Minibinder swaps against a Bosea Omp19 domain protein

The binder covered a loop-rich, largely acidic surface that included a phenylalanine and a short strand bearing a methionine. This surface belonged to an alkaline proteinase inhibitor/outer membrane lipoprotein Omp19 domain-containing protein from an unclassified Bosea. All structures and binding effects here were computed, and only experiments could confirm them.

Target sequence, possibly a single domain: MLRYALLISLSSLGLIHTAAAQQPAYAGRWASEAGWCRNKLGTTDEIPMRFTARGVEGFEFACTFDKVGGGNGRWDIAATCRGEGMTEKRRINLSRDGDVLVWSERGKPSRRLSRCG

Starting binder, a 92-residue helical protein: MKEVMAKYREKFEEARAKYKPKLKKEWYPIRKLIIAILKAALKGDEAEQQKLIEKIYAIVKEHLGEEAAEEVKATLEEFKEEALAEWRKAQQ

Each design was made from the best binder so far, the incumbent, and compared with it. Swapped residues were always the binder's.

The first swap was Arg31Lys, in helix 2, where the arginine lay against the target's Asp45 and Phe59 and formed salt bridges with Asp45 and Glu84. The design underperformed badly in silico and could not be placed confidently on the target. Lysine kept the charge, but this background may have needed arginine's broader head group to span the acids.

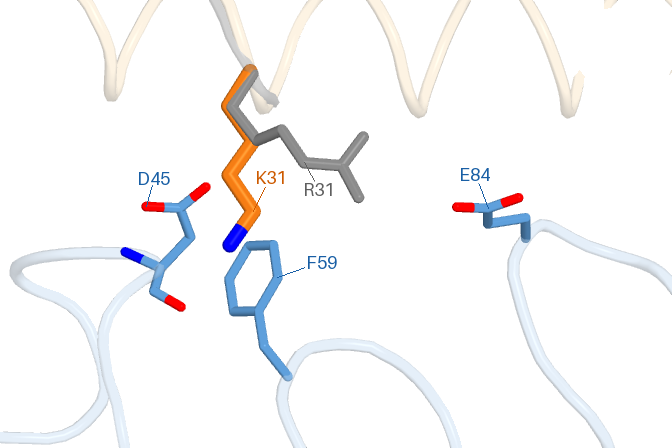
Arg31Lys overlaid on the incumbent's pose near target Asp45, Phe59 and Glu84, with the old side chain gray, the new one orange and target residues blue. Only one of the repeated predictions is pictured each time, with dashes for its possible hydrogen bonds; the text goes by what most predictions agree on, which may be fewer bonds.

Next came Lys2Tyr + Leu38Lys + Gln49Met. Lys2, in the N-terminal loop, grazed the target's Met86 and Glu88, Leu38 in helix 2 rested on its Glu84, and Gln49 in helix 3 had no lasting contact. This design outperformed the start in silico and became the incumbent. Tyr2 lay on the target's Met86 and Thr87 and hydrogen-bonded to the Thr87 backbone, while Lys38 added a salt bridge to Glu84. Met49 stayed off the target. Either new interaction could have helped.

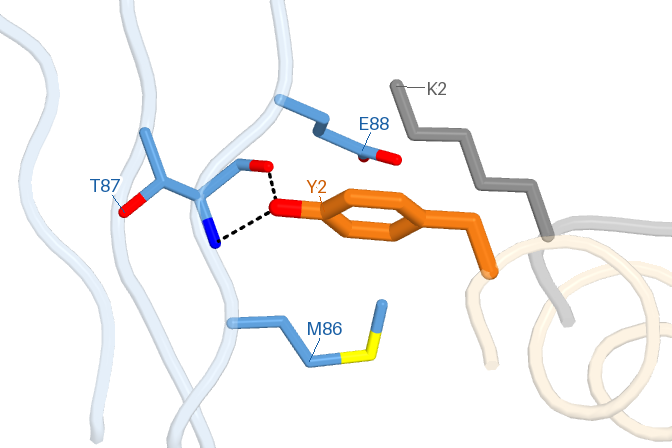
Lys2Tyr beside target Met86, Thr87 and Glu88.

Glu81Lys reversed a charge in helix 4, at a position with no stable target contact. The computed result was level with the incumbent, which stayed. The lysine was probably too remote to matter.

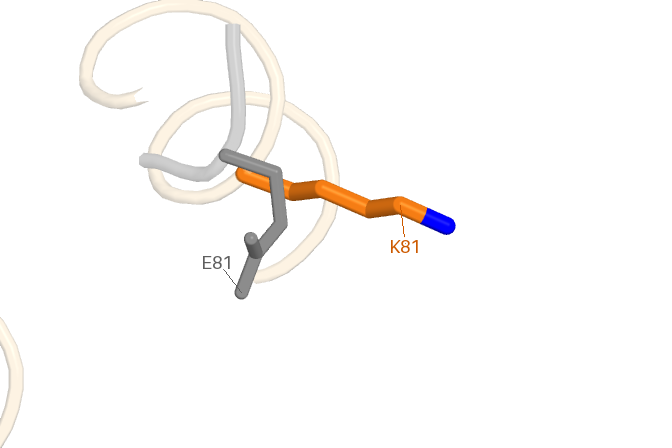
Glu81Lys, with no target residue near enough to draw.

In Arg16Gln + Arg31Lys + Leu33Ala, only Arg31 had steadily engaged the target, touching Asp45 and Phe59 and pairing with Glu84. The combination outperformed the incumbent in silico and replaced it. Lys31 kept the packing without the salt bridge, Gln16 brushed the target's Asp45, and Ala33 made no contact. The binder's Lys32 also gained a salt bridge to target Glu60. No single swap could be credited, but the cost of Lys31 evidently depended on its background.

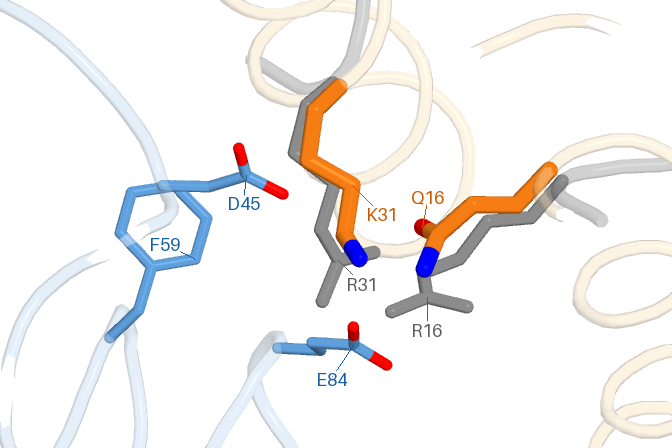
Arg31Lys and Arg16Gln with target Asp45, Phe59 and Glu84.

Glu81Lys was then applied to the new incumbent, where Glu81 still sat clear of the target. Again the design held even in silico and was not kept. Lys81 found no partner, suggesting that distant positive charge offered little against this acidic surface.

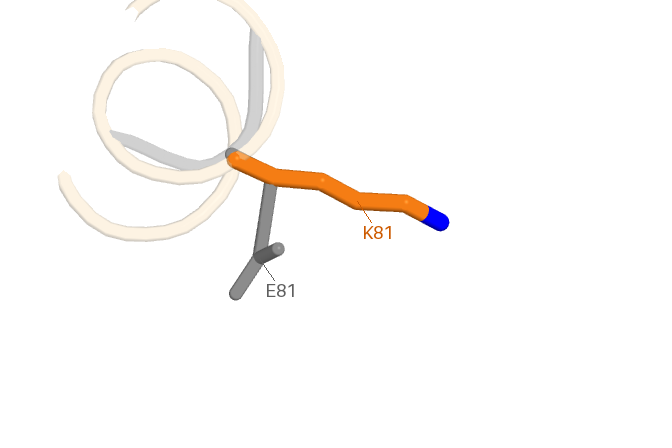
Glu81Lys, shown without any nearby target residue.

Leu42Gln replaced a helix 2 leucine that nestled against the target's Gly85 and Met86. It underperformed in silico. Glutamine hydrogen-bonded to the Gly85 backbone but left Met86, and the binder's Tyr2 lost its bond to target Thr87. The polar contact apparently did not repay these losses.

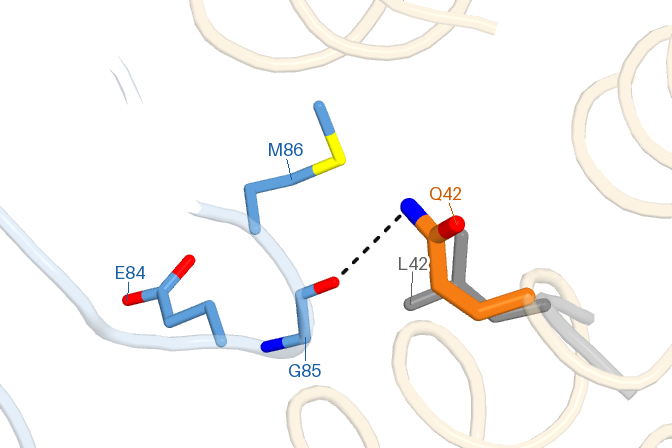
Leu42Gln near target Glu84, Gly85 and Met86.

Arg9Gln + Lys20Glu + Trp27Phe altered helices 1 and 2. Arg9 paired with the target's Glu88 while lying near its like-charged Lys108, Lys20 formed salt bridges with Asp45 and Glu46, and Trp27 hydrogen-bonded to Asp45. In silico the design underperformed by a wide margin, with no reliable placement. Glu20 would have faced acids, and phenylalanine lacked tryptophan's hydrogen-bond donor, though neither effect was separated from the loss of Arg9.

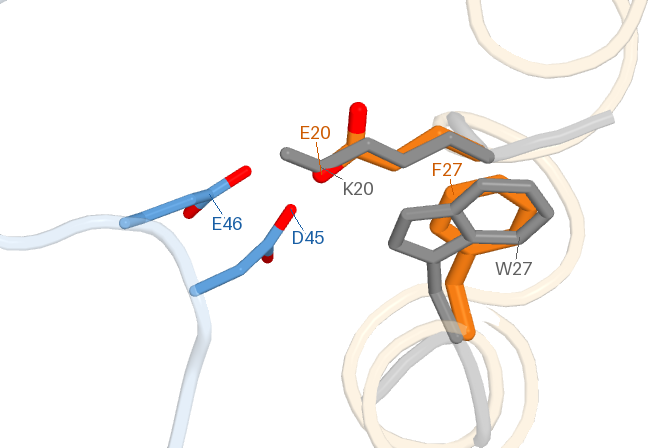
Lys20Glu and Trp27Phe overlaid on the incumbent's pose beside target Asp45 and Glu46.

Tyr2Lys + Lys31Arg + Lys38Arg changed the tyrosine on the target's Met86 and Thr87, the lysine on its Asp45 and Phe59, and the lysine paired with its Glu84. The design tied in silico, so the incumbent stood. Lys2 only skimmed Met86, Arg31 made a salt bridge with Asp45, and Arg38 held on to Glu84. Gains and losses may have cancelled.

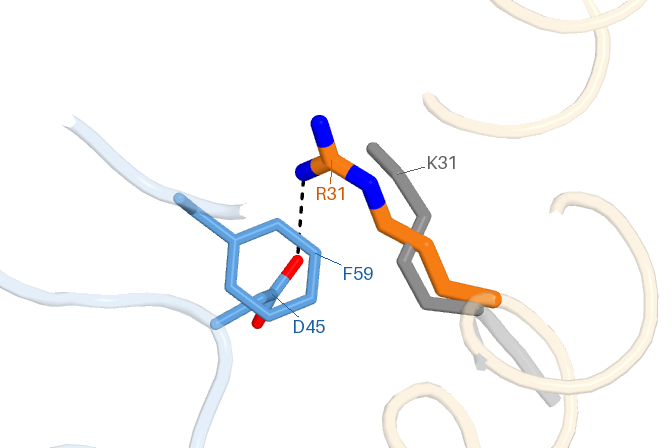
Lys31Arg with target Asp45 and Phe59.

Lys38Ala cut back a side chain that both leaned on the target's Glu84 and paired with its charge. The result underperformed in silico. Alanine hardly reached Glu84, and the binder's Ile35 lost that contact too, while Tyr2 lost its backbone bond. New salt bridges from binder Arg9 to target Glu84 and from Lys31 to target Asp45 did not compensate, suggesting that lysine's packing mattered alongside its charge.

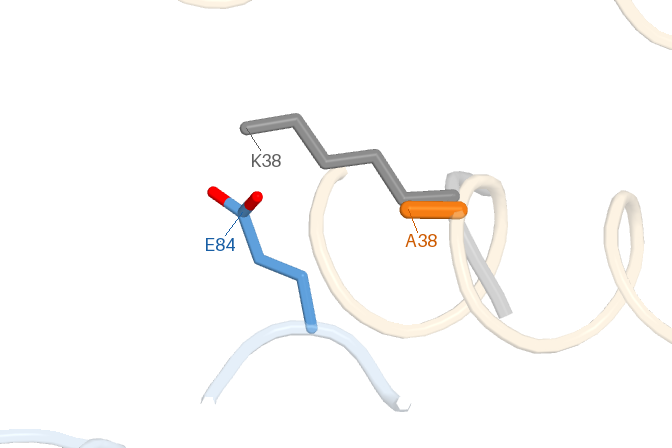
Lys38Ala opposite target Glu84.

Before Tyr2Val + Ile35Arg + Leu42Trp, Tyr2 touched the target's Met86 and Thr87, Ile35 in helix 2 sat against its Phe59, Glu60 and Glu84, and Leu42 covered its Gly85 and Met86. This design heavily underperformed in silico and yielded no trustworthy complex. A buried charge at 35 or crowding at 42 might have been responsible, as might the lost tyrosine.

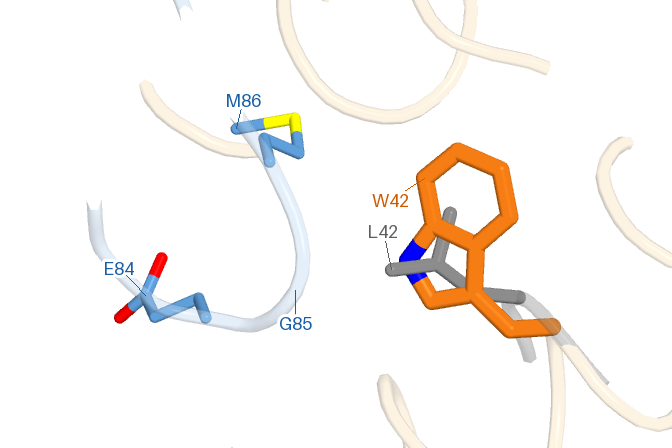
Leu42Trp near target Glu84, Gly85 and Met86.

Met5His exchanged a helix 1 methionine that lay against the target's Met86. It outperformed the incumbent in silico and was carried forward. Histidine kept that contact, the binder's Tyr2 gained packing on target Glu88, and Leu42 came away from Met86. The compact, polar ring may have suited this spot, although the contacts gave no clear explanation.

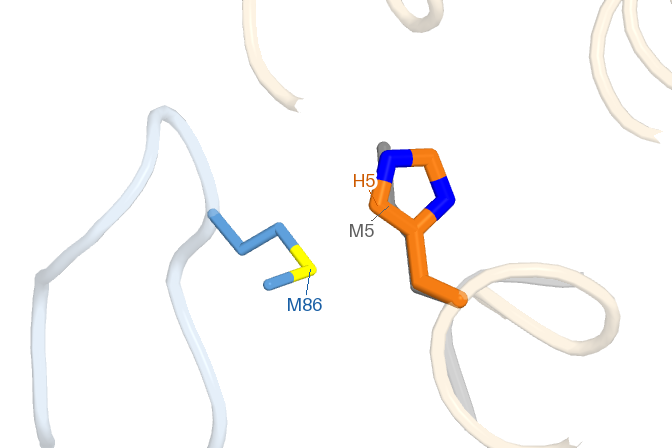
Met5His against target Met86.

Lys38Arg, now on its own, changed the lysine that lay along the target's Glu84 and paired with it. The design underperformed sharply in silico. Arginine kept the salt bridge but not the packing, and the binder's Tyr2 lost its hold on target Thr87 and Glu88, despite new contacts elsewhere. Arg38 had kept its packing in the earlier tie, so its fit probably depended on the surrounding residues.

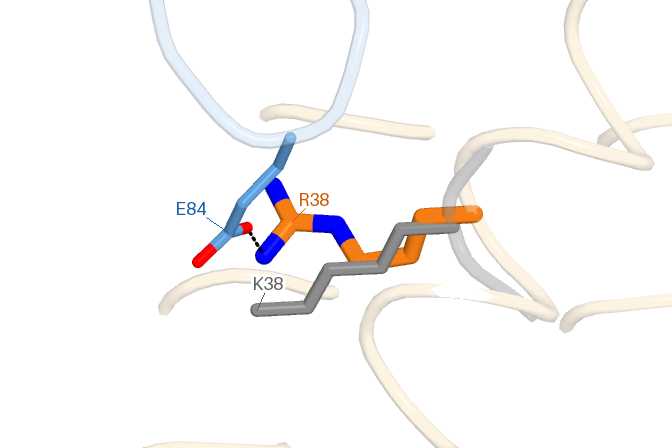
Lys38Arg beside target Glu84.

Ile35Arg put a charge in place of the isoleucine seated among the target's Phe59, Glu60 and Glu84. In silico, it underperformed severely. Arginine formed salt bridges with both glutamates and a hydrogen bond to the Glu60 backbone, but lost Phe59. Nonpolar contact with that ring seemed to be worth more than the added charge pairs.

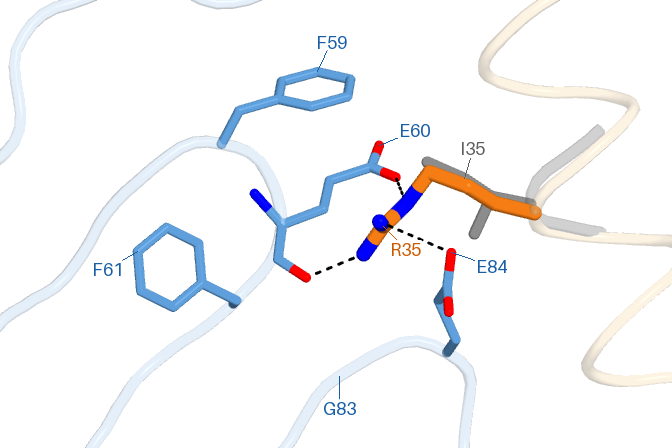
Ile35Arg among target Phe59, Glu60, Phe61, Gly83 and Glu84.

Ile35Leu replaced the same isoleucine, on target Phe59, Glu60 and Glu84, with its isomer. This design also underperformed in silico, though less steeply. Leucine touched the same residues, while the binder's Arg9 gained a salt bridge to target Glu88 and Tyr2 lost its backbone bond. The local contacts did not explain the drop, but isoleucine's branching may have fitted better.

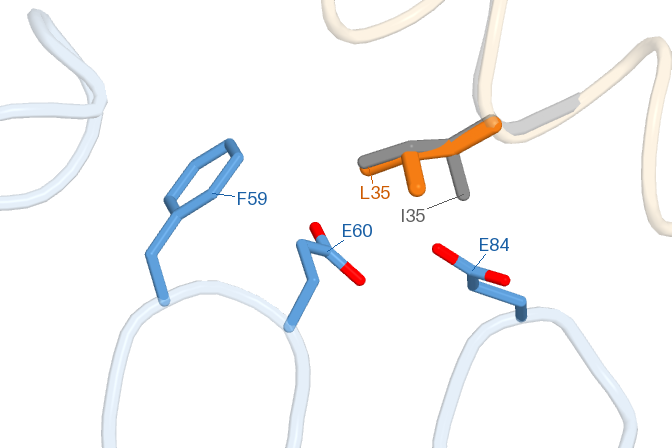
Ile35Leu with target Phe59, Glu60 and Glu84.

Trp27Tyr + Tyr28Ser + Leu42Tyr lay wholly in helix 2. Trp27 donated a hydrogen bond to the target's Asp45, Tyr28 spread over its Gly42, Thr43, Thr44 and Phe59, and Leu42 met its Gly85. The design underperformed greatly in silico, and its position on the target was unresolved. Serine could hardly have covered the area of Tyr28, but the other swaps may have contributed.

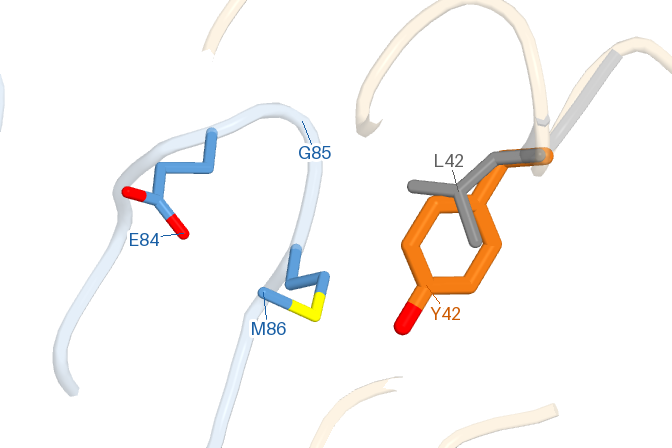
Leu42Tyr overlaid on the incumbent's pose near target Glu84, Gly85 and Met86.

Lys31Arg restored the starting residue where lysine now touched only the target's Phe59. The design matched the incumbent in silico and was not adopted. Arginine regained salt bridges to target Asp45 and Glu84, which this background apparently no longer needed.

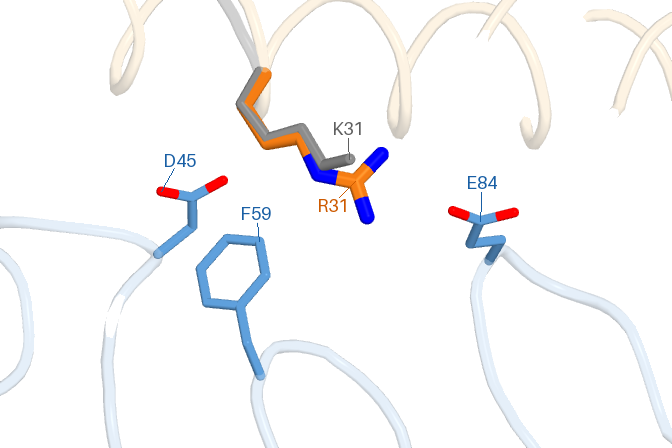
Lys31Arg near target Asp45, Phe59 and Glu84.

His5Phe placed a larger, nonpolar ring where histidine met the target's Met86. Phenylalanine underperformed in silico. It still touched Met86, as the binder's Leu42 now did again, and Tyr28 gained a hydrogen bond to the backbone of target Gly42. These contacts did not account for the decline, though histidine's size or polarity may have mattered.

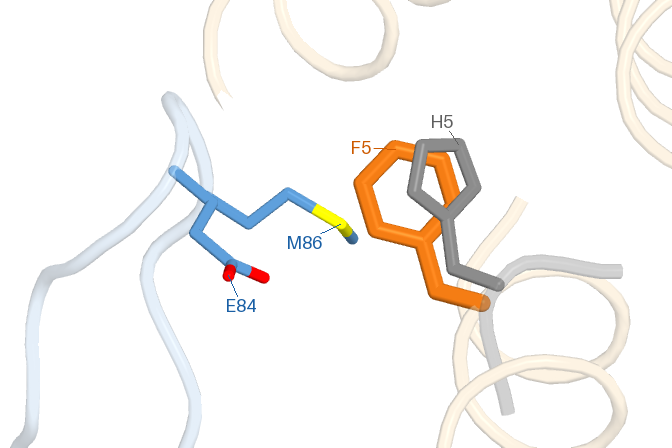
His5Phe beside target Glu84 and Met86.

Leu42Val shortened the side chain resting on the target's Gly85. The design underperformed the incumbent in silico. Valine made only glancing contact with target Glu84, Gly85 and Met86, although the binder's Lys39 gained a salt bridge to target Glu60. Leucine's reach was probably needed to meet the glycine.

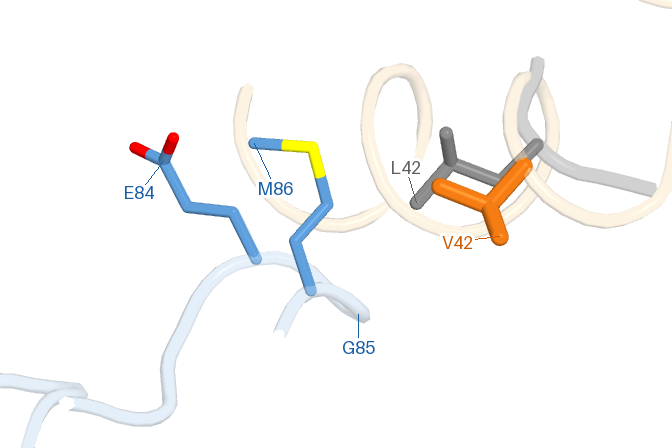
Leu42Val facing target Glu84, Gly85 and Met86.

In Arg9Asn + Lys38Arg + Leu42Tyr, Arg9 had been close to the target's Lys108, Lys38 on its Glu84 and Leu42 on its Gly85. The combination underperformed by far in silico. Asn9 left the interface, Tyr42 hydrogen-bonded to the Gly85 backbone, and Arg38 kept its salt bridge, but both it and the binder's Lys39 lost packing on Glu84. Lys38Arg alone had been similarly costly and could have explained much of this.

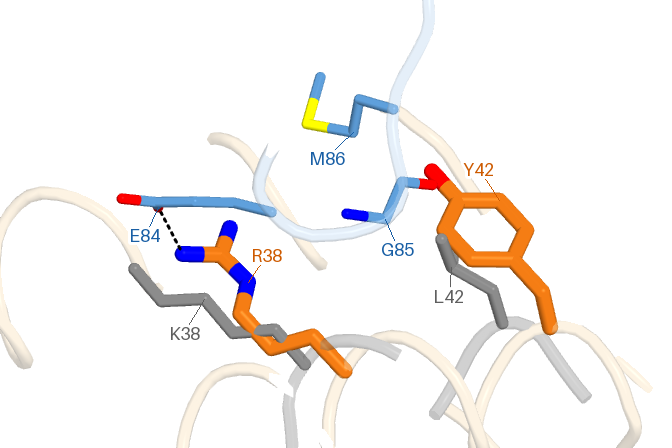
Leu42Tyr and Lys38Arg with target Glu84, Gly85 and Met86.

The best design overall carried Lys2Tyr + Met5His + Arg16Gln + Arg31Lys + Leu33Ala + Leu38Lys + Gln49Met. It far outperformed the start in silico, with a confidently predicted interface.

Final binder: MYEVHAKYREKFEEAQAKYKPKLKKEWYPIKKAIIAIKKAALKGDEAEMQKLIEKIYAIVKEHLGEEAAEEVKATLEEFKEEALAEWRKAQQ

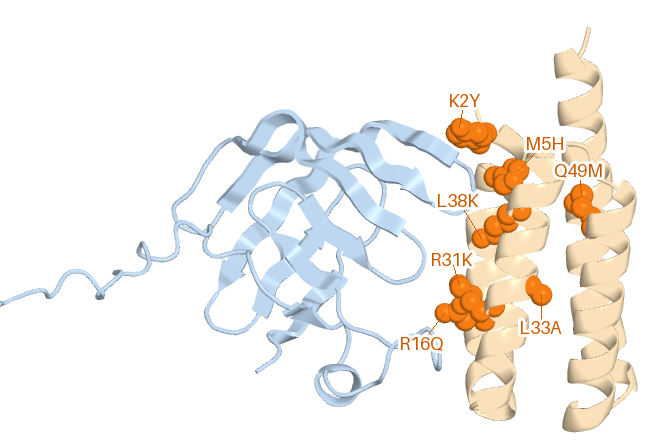
The final complex, with the target pale blue, the binder pale orange and side chains that differ from the start as orange spheres.

The predictions favored close packing along helix 2, supported by well-placed positive charges. The clearest binder preferences were isoleucine at 35 against target Phe59, lysine at 38 along target Glu84, leucine at 42 on target Gly85, and histidine at 5 on target Met86. Position 31 accepted lysine or arginine in the later backgrounds.

The modelled interface also used the binder's Tyr2 on the target's Met86 to Glu88 strand, Tyr28 across its Gly42 to Thr44 loop, and Lys20 and Trp27 at its Asp45, though these were only swapped in combination. Binder Lys32 and Lys39, never swapped, met target Glu60 and Glu84 respectively. The predictions argued against charge at 35, polar or shorter residues at 42, phenylalanine at 5, and alanine or, in most settings, arginine at 38. Above all, they disfavored giving up snug packing for extra salt bridges or hydrogen bonds.